The starting design is an 85-residue helical minibinder that rests its second and third helices against a thioredoxin-dependent peroxiredoxin. All structures and outcomes here are computed rather than measured, so read each effect on binding as a prediction.

Target sequence: MGKNELNEGDKAPLFKLDSYNTGTIDLTEFRGQKIVLIFSRYFGCPICLLDLSTLMKRKIEIEDKGAKILYITQSGEKVAKEYIQKENIDFPVIPSSKDELYKEYGLGLMTAGAFTKVRSKLKEAMKLGIEHGEFEGWEKQGPGQFVVDEQGRIIHALKGWLDIDSLLTVL

Starting binder sequence: SRARREMKEAFNDILSKMLALVERGELTDAIEDEYLAEFERRLRAIGMDKTEAGFKMEMLLLEYYQVYFPQQQRRERRRRRRRRR

Folding the sequences together gives this model.
């Protein structure tokens, strides 16, 4: 299945979507701005919540480099708004139903590399008391992260769990 | 289907064995490794590809950790020992 892979240098797929918390987000309006796109799975996923905790702790490192964070999730409004309030998420949380933004960014089944980290990350999450919530969307959806430069081109792409250090190398 | 029944049988068999060890306080990382490897072998033997097997392993881990970590919290309330590890 070699459909249109997104590679560094490619134009980022554009979108205009209502976020759950910060109004309408139109990627075309971010010209002149570096954007970090974080594709999670769903808020009930303990590993996604572990990564969200890391993101919340380290978002200032990204923002101090002048980038904005956009967080994409398969979760519905009720669940997402509960977590947005509880965790004080101030960056846009953008829903994407099946067949749209994940596919456009080349994200499908969880990669083998991401699977190798599931055990350790799940154990870490559970030690912190994170419980599995409701499955939402496609349970097998793999996560990812991208950096879009000031001209709207992909300068970083990773199909896997959050890796802030790699994001920082291109910011 | 037969594959579906065999997958469910493998899942339940491995899960019940791991949970029994959790109940006795005998599960170690090494034993966990062995059970997860056995689970993957059984899933691959019935024709499940690596990605599908990986997802079933995630589900197994979720089920057993949801029992394991609450039991550790209850032990911490009685915790007297420090032999932690």
């Amino acid at each position: 299945m070699g459909k249109n892979e997104l590679n560094e240098g490619d134009k980022a797929p554009l979108f205009k979507l209502d976020s759950y918390n910060t109004g309408t987000i139109d990627l075309t309006e971010f010209r002149g701005q570096k954007i970090v796109l974080i594709f999670s799975r769903y808020f009930g996923c303990p590993i996604c919540l572990l990564d969200l905790s890391t993101l919340m702790k380290r978002k200032i490192e990204i923002e101090d480099k002048g980038a904005k964070i956009l967080y994409i999730t398969q979760s519905g409004e009720k669940v997402a708004k509960e977590y947005i309030q509880k965790e004080n998420i101030d960056f846009p949380v953008i829903p994407s139903s099946k067949d749209e933004l994940y596919k456009e960014y080349g994200l499908g089944l969880m990669t083998a590399g991401a699977f190798t980290k599931v055990r350790s990350k799940l154990k870490e999450a559970m030690k912190l008391g994170i419980e599995h919530g409701e499955f939402e969307g496609w349970e097998k959806q793999g996560p990812g992260q991208f950096v879009v430069d000031e001209q709207g081109r992909i300068i970083h792409a990773l199909k896997g769990w959050l890796d802030i250090d790699s994001l920082l190398t291109v910011l | 289907s037969r594959a579906r029944r065999e997958m469910k049988e493998a899942f339940n068999d491995i899960l019940s064995k791991m949970l029994a060890l959790v109940e006795r306080g005998e599960l170690t990382d090494a034993i966990e490794d062995e059970y997860l490897a056995e689970f993957e072998r059984r899933l691959r033997a019935i024709g499940m590809d690596k990605t599908e097997a990986g997802f079933k392993m995630e589900m197994l881990l979720l089920e057993y950790y949801q029992v394991y970590f609450p039991q550790q919290q209850r032990r911490e309330r009685r915790r007297r020992r420090r032999r932690r590890r």

From binder helix 2, D29, E32 and D33 form salt bridges with the target's R119 or K123, while L36 lies against R119. On helix 3, L61, L62, Y65 and F69 cover the target helix bearing R119, L122, K123, M126 and K127. Binder T51 and F55 meet target F115, and binder E58 pairs with target R41. Each mutant is made from the template, meaning the best design so far.

What happens with E58A and F69S together in helix 3? Computed binding goes down sharply. The glutamate touched target V118 as well as R41, and the phenylalanine covered K123, M126 and K127. The mutant cannot be placed reliably, perhaps because small side chains cover less surface, and neither mutation can be singled out.

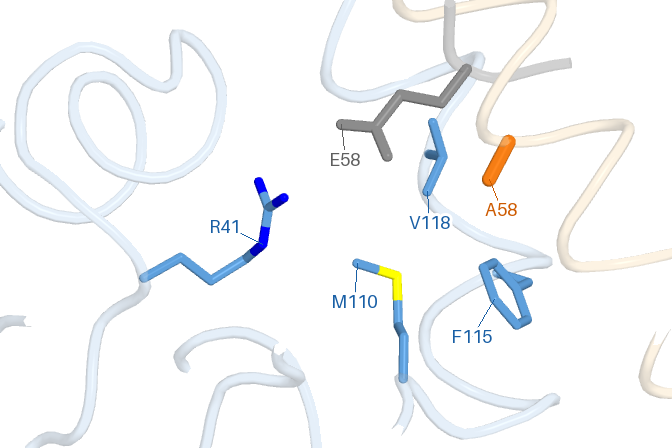
E58A near target R41, M110, F115 and V118, with the old side chain gray, the new one orange and target residues blue. These views use one predicted model apiece and draw its polar contacts as dashes; only those that persist from model to model count as bonds in the text.

How does the charge reversal E58K fare? It comes out far behind in the prediction, with no dependable pose. A positive lysine replaces the partner of target R41, so repulsion between like charges is a plausible cause.

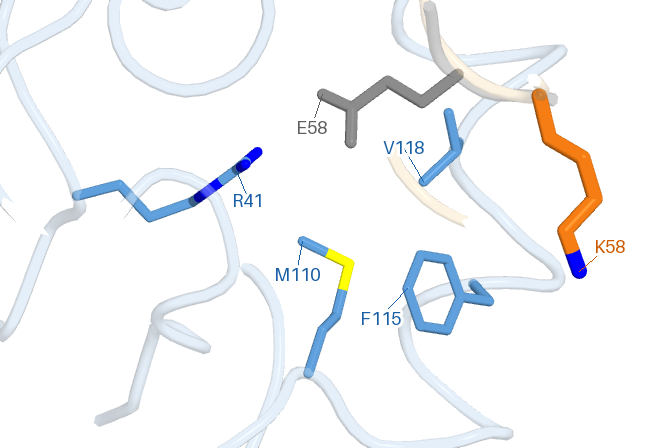
E58K laid onto the template's pose, with target R41, M110, F115 and V118.

What does Q66I do, further along helix 3? The modelled interaction gets weaker. The glutamine only grazed target M126 and H132, yet with isoleucine the binder's placement becomes uncertain. A branched, nonpolar side chain may suit this spot less than a flexible, neutral amide.

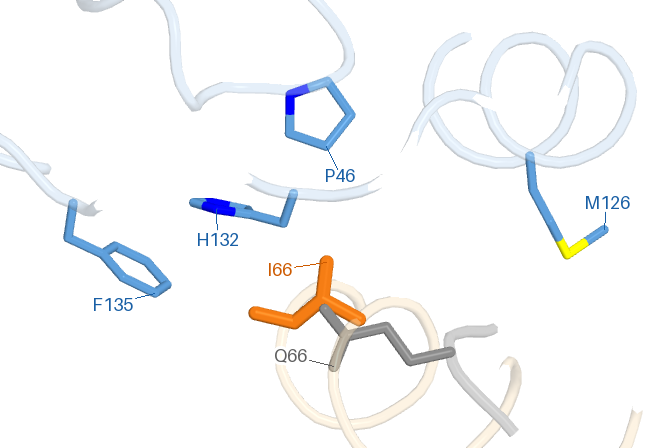
Q66I beside target P46, M126, H132 and F135.

And L36Q in helix 2, combined with G54M in helix 3? The predicted effect is negative. The leucine leaned on target R119, and the glycine just brushed F115. Glutamine may lose nonpolar contact and methionine may crowd the ring, but the mutant's pose is unreliable and the two effects cannot be separated.

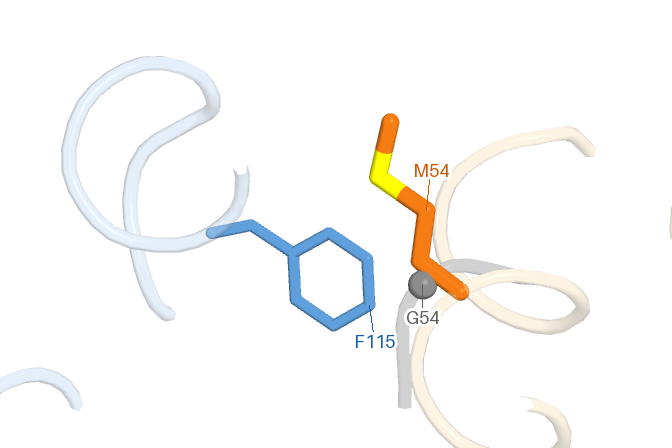
G54M next to target F115.

What follows from E32L in helix 2? This mutant is far inferior by the score, and no convincing pose emerges. The glutamate lay against target R119 and formed salt bridges with both R119 and K123. Leucine cannot pair with either charge, which probably explains the loss.

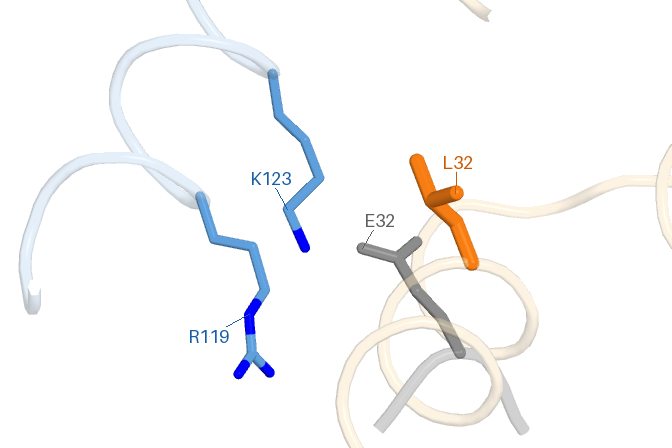
E32L with target R119 and K123.

How does L61Y in helix 3 compare? The modelled interaction gets much weaker. The leucine fitted against target R119 and L122, whereas the mutant has no well-defined placement. In this template, the larger ring may be hard to accommodate.

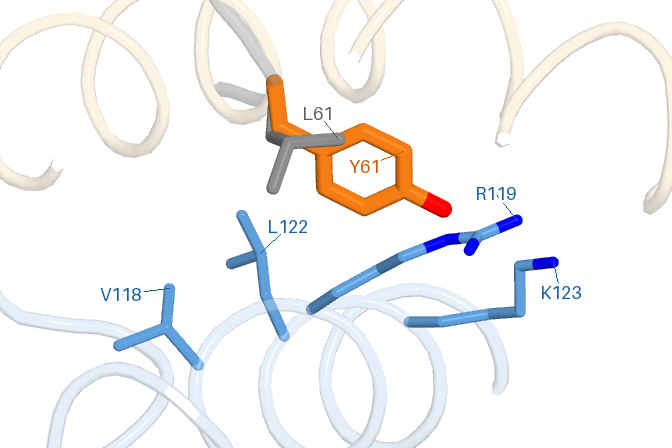
L61Y laid onto the template's pose, with target V118, R119, L122 and K123.

What about L62T, one position along? Computed binding goes up sharply, and this mutant becomes the template. Leucine touched target P46, L122 and H132; the smaller threonine touches M126 and H132, and binder Q66 now settles against M126. Binder E32 loses its packing against R119 and its bridge to K123, and binder F55 leaves E139. The shorter side chain may let helix 3 seat more favorably near M126, outweighing those losses.

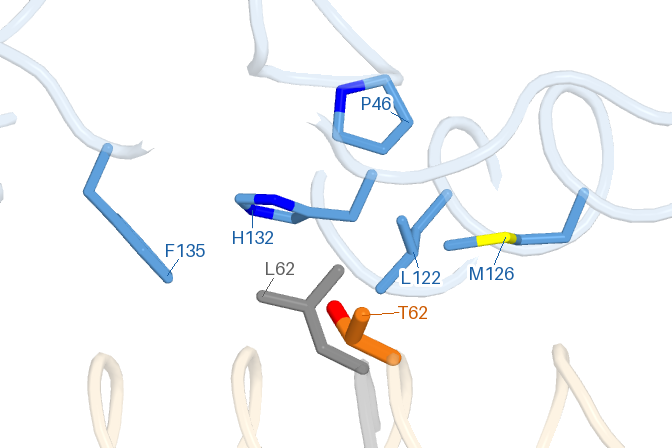
L62T among target P46, L122, M126, H132 and F135.

What do L61Y and V67D, both in helix 3, do to this template? Their predicted effect is strongly negative, and the pose is too uncertain to read. Binder V67 had no lasting contact with the target, though aspartate could destabilize its helix. The tyrosine's bulk could also be responsible.

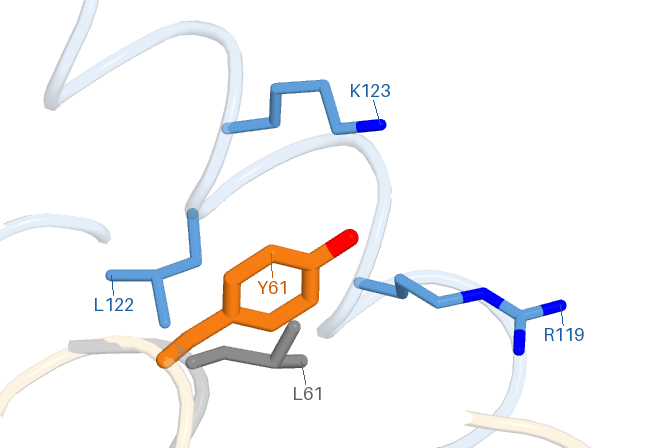
L61Y near target R119, L122 and K123.

Where does E58M leave the design? It comes out ahead in the prediction and is carried forward with T62. Methionine keeps the contact with target V118 but gives up the salt bridge to R41, and binder D29 loses its bridge to K123. The R41 pairing is therefore dispensable here, and a long, uncharged side chain seems to suit the nonpolar surface at V118.

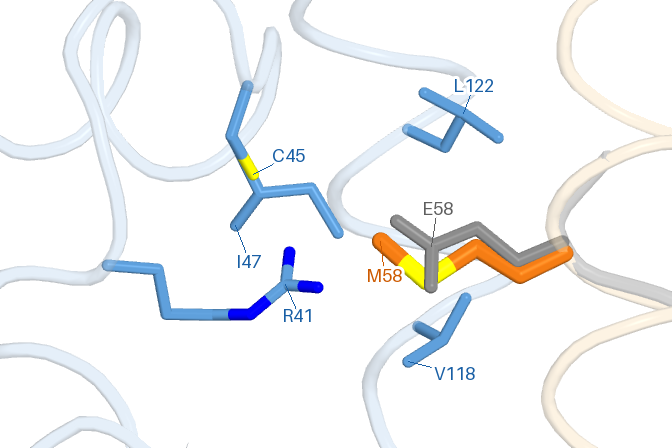
E58M with target R41, C45, I47, V118 and L122.

What is the effect of M18A, over in helix 1? Computed binding goes down. Neither side chain keeps contact with the target, and binder D29 and F55 actually regain target K123 and E139, respectively. The contacts do not explain the result; poorer packing within the binder is one possibility.

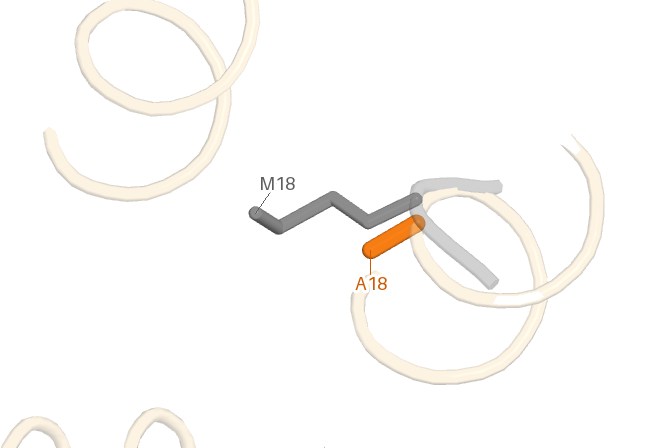
M18A, with no target residue close enough to be drawn.

How does the template respond to Q66E? The modelled interaction gets far weaker. Both side chains rest on target M126 and hydrogen-bond to the backbone of H132, and binder D29 recovers its bridge to K123, so the contacts offer no explanation. A negative charge may be costly when partly shielded from water beside M126.

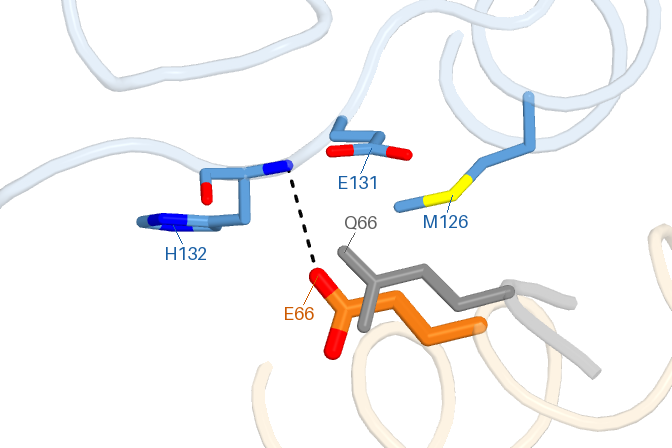
Q66E beside target M126, E131 and H132.

What comes of E32S in helix 2? The mutant is inferior by the score. The glutamate's salt bridge to target R119 disappears and serine makes no consistent contact, although binder D29 again pairs with K123. Together with E32L, this suggests that the position needs a negative charge that can reach R119.

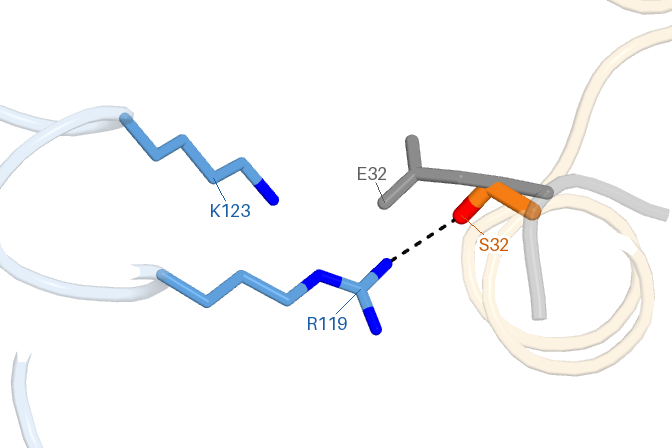
E32S near target R119 and K123.

What if L61Y is paired with R83G, near the end of helix 3? The pair comes out far behind in the prediction. Tyrosine touches target L122 as well as R119, while position 83 stays out of the interface. The binder shifts: its M58 gains M110 and F115 and its D29 gains K123, but its F55 leaves M110, its Y65 leaves K123, and its E52 loses a salt bridge to K140. That rearrangement may be the cost, though either mutation could contribute.

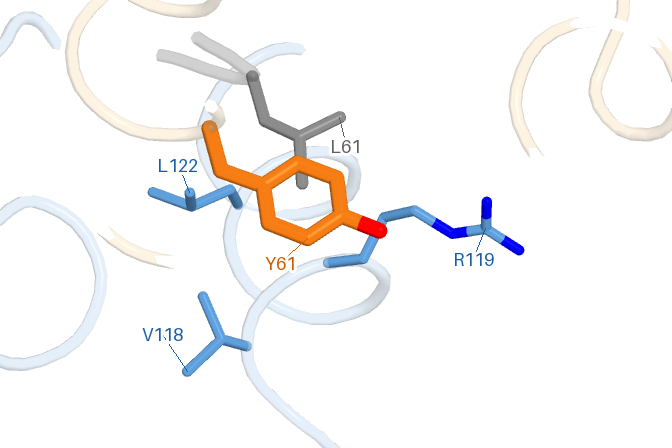
L61Y with target V118, R119 and L122.

How do L60F and P70R in helix 3 fare together? The predicted effect is positive, and both join the template. Proline had no stable target contact, whereas arginine forms a salt bridge with target E131. Neither leucine nor phenylalanine at position 60 engages the target. Elsewhere, binder M58 gains M110 and binder Y65 gains R119. The new charge pair, a more regular helix without proline, or altered internal packing could each help, so neither mutation gets sole credit.

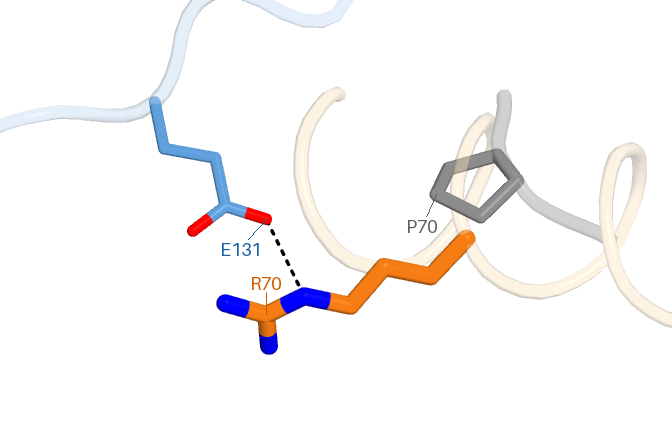
P70R and target E131.

What does L61Y alone do in this setting? Computed binding stays about level, and the template keeps leucine. Tyrosine adds target V118 and L122 to the existing contact with R119, but binder Y65 loses L122, so gains and losses may cancel. The same mutation was very costly in the starting design, so its effect depends on the surrounding sequence.

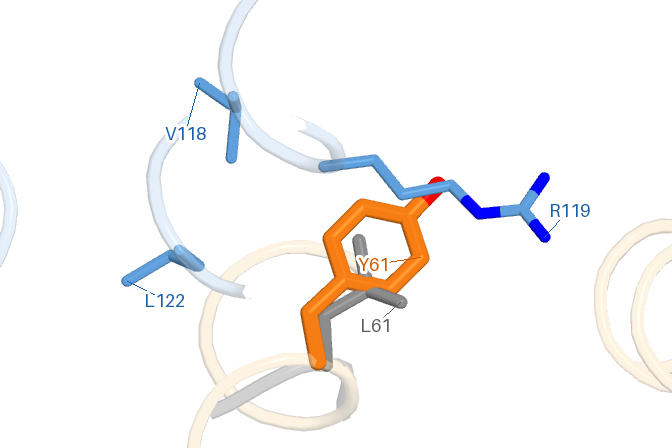
L61Y alongside target V118, R119 and L122.

And E9A in helix 1? The predicted effect is essentially neutral, and the mutation is not kept. Neither glutamate nor alanine holds any contact with the target, and both are generally comfortable in a helix.

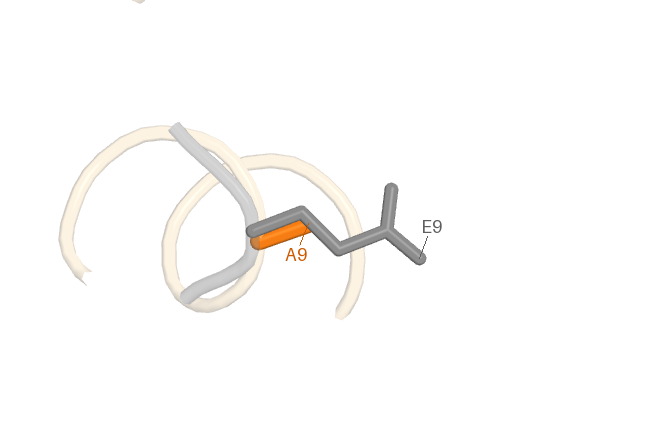
E9A, with no target residue near enough to appear.

What results from combining L61Y with Q66R in helix 3? Computed binding goes down steeply. Arginine lies against target H132 and F135, giving up glutamine's contact with M126 and its hydrogen bond to the H132 backbone, while tyrosine spans R119, L122 and K123. As the pose moves, binder Y65 trades R119 and K123 for P46 and binder E52 loses K140, although binder E32 and F55 gain contacts. Since L61Y alone changes little on this template, Q66R is the likely cause, by itself or in concert with the tyrosine.

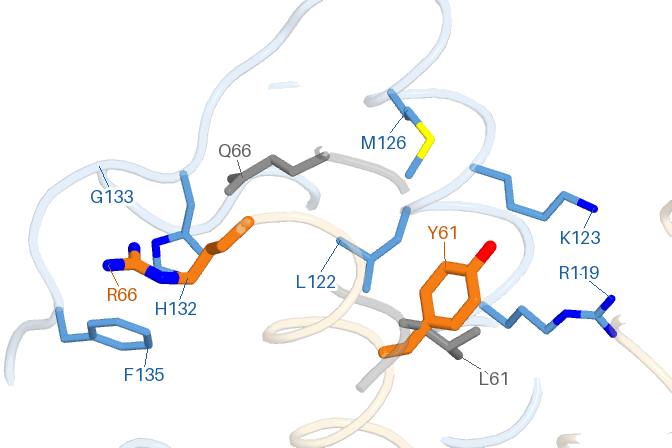
L61Y and Q66R with target R119, L122, K123, M126, H132, G133 and F135.

The best design overall carries E58M, L60F, L62T and P70R. It comes out far ahead of the start in the prediction, and its interface is modelled with confidence.

Final binder sequence: SRARREMKEAFNDILSKMLALVERGELTDAIEDEYLAEFERRLRAIGMDKTEAGFKMMMFLTEYYQVYFRQQQRRERRRRRRRRR

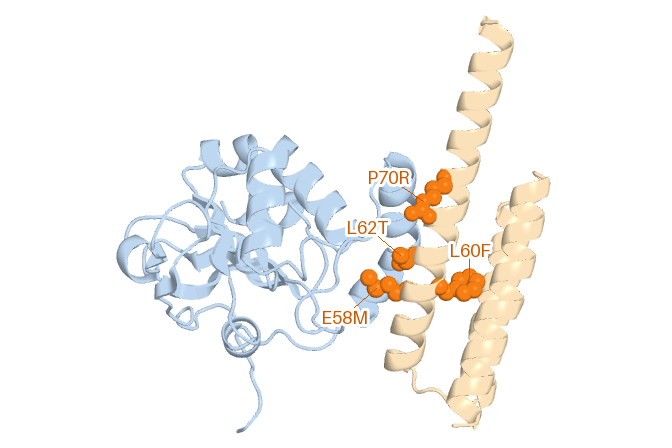
The whole final complex, with the target pale blue, the binder pale orange and side chains that differ from the start as orange spheres.

Against this target, the predictions favor a largely nonpolar helical face bordered by complementary charges. Binder F55 and a flexible, uncharged M58 cover target M110, F115 and V118, with binder T51 against L109. Leucines at binder positions 36 and 61 rest on R119, and the aromatic Y65 and F69 cover the target helix from R119 to K127. Near target M126 and H132, the preference is for a small threonine at 62 and a neutral, hydrogen-bonding glutamine at 66. Around this face, binder E32 and D33 pair with target R119, binder E52 with K140, and binder R70, tested only together with F60, with E131.

The predictions argue against removing the binder's acid at 32, putting lysine at 58, placing a charge or isoleucine at 66, or trimming M18 to alanine, even though it lies outside the interface. Tyrosine at 61 is at best neutral for computed binding, so leucine remains the favored choice there.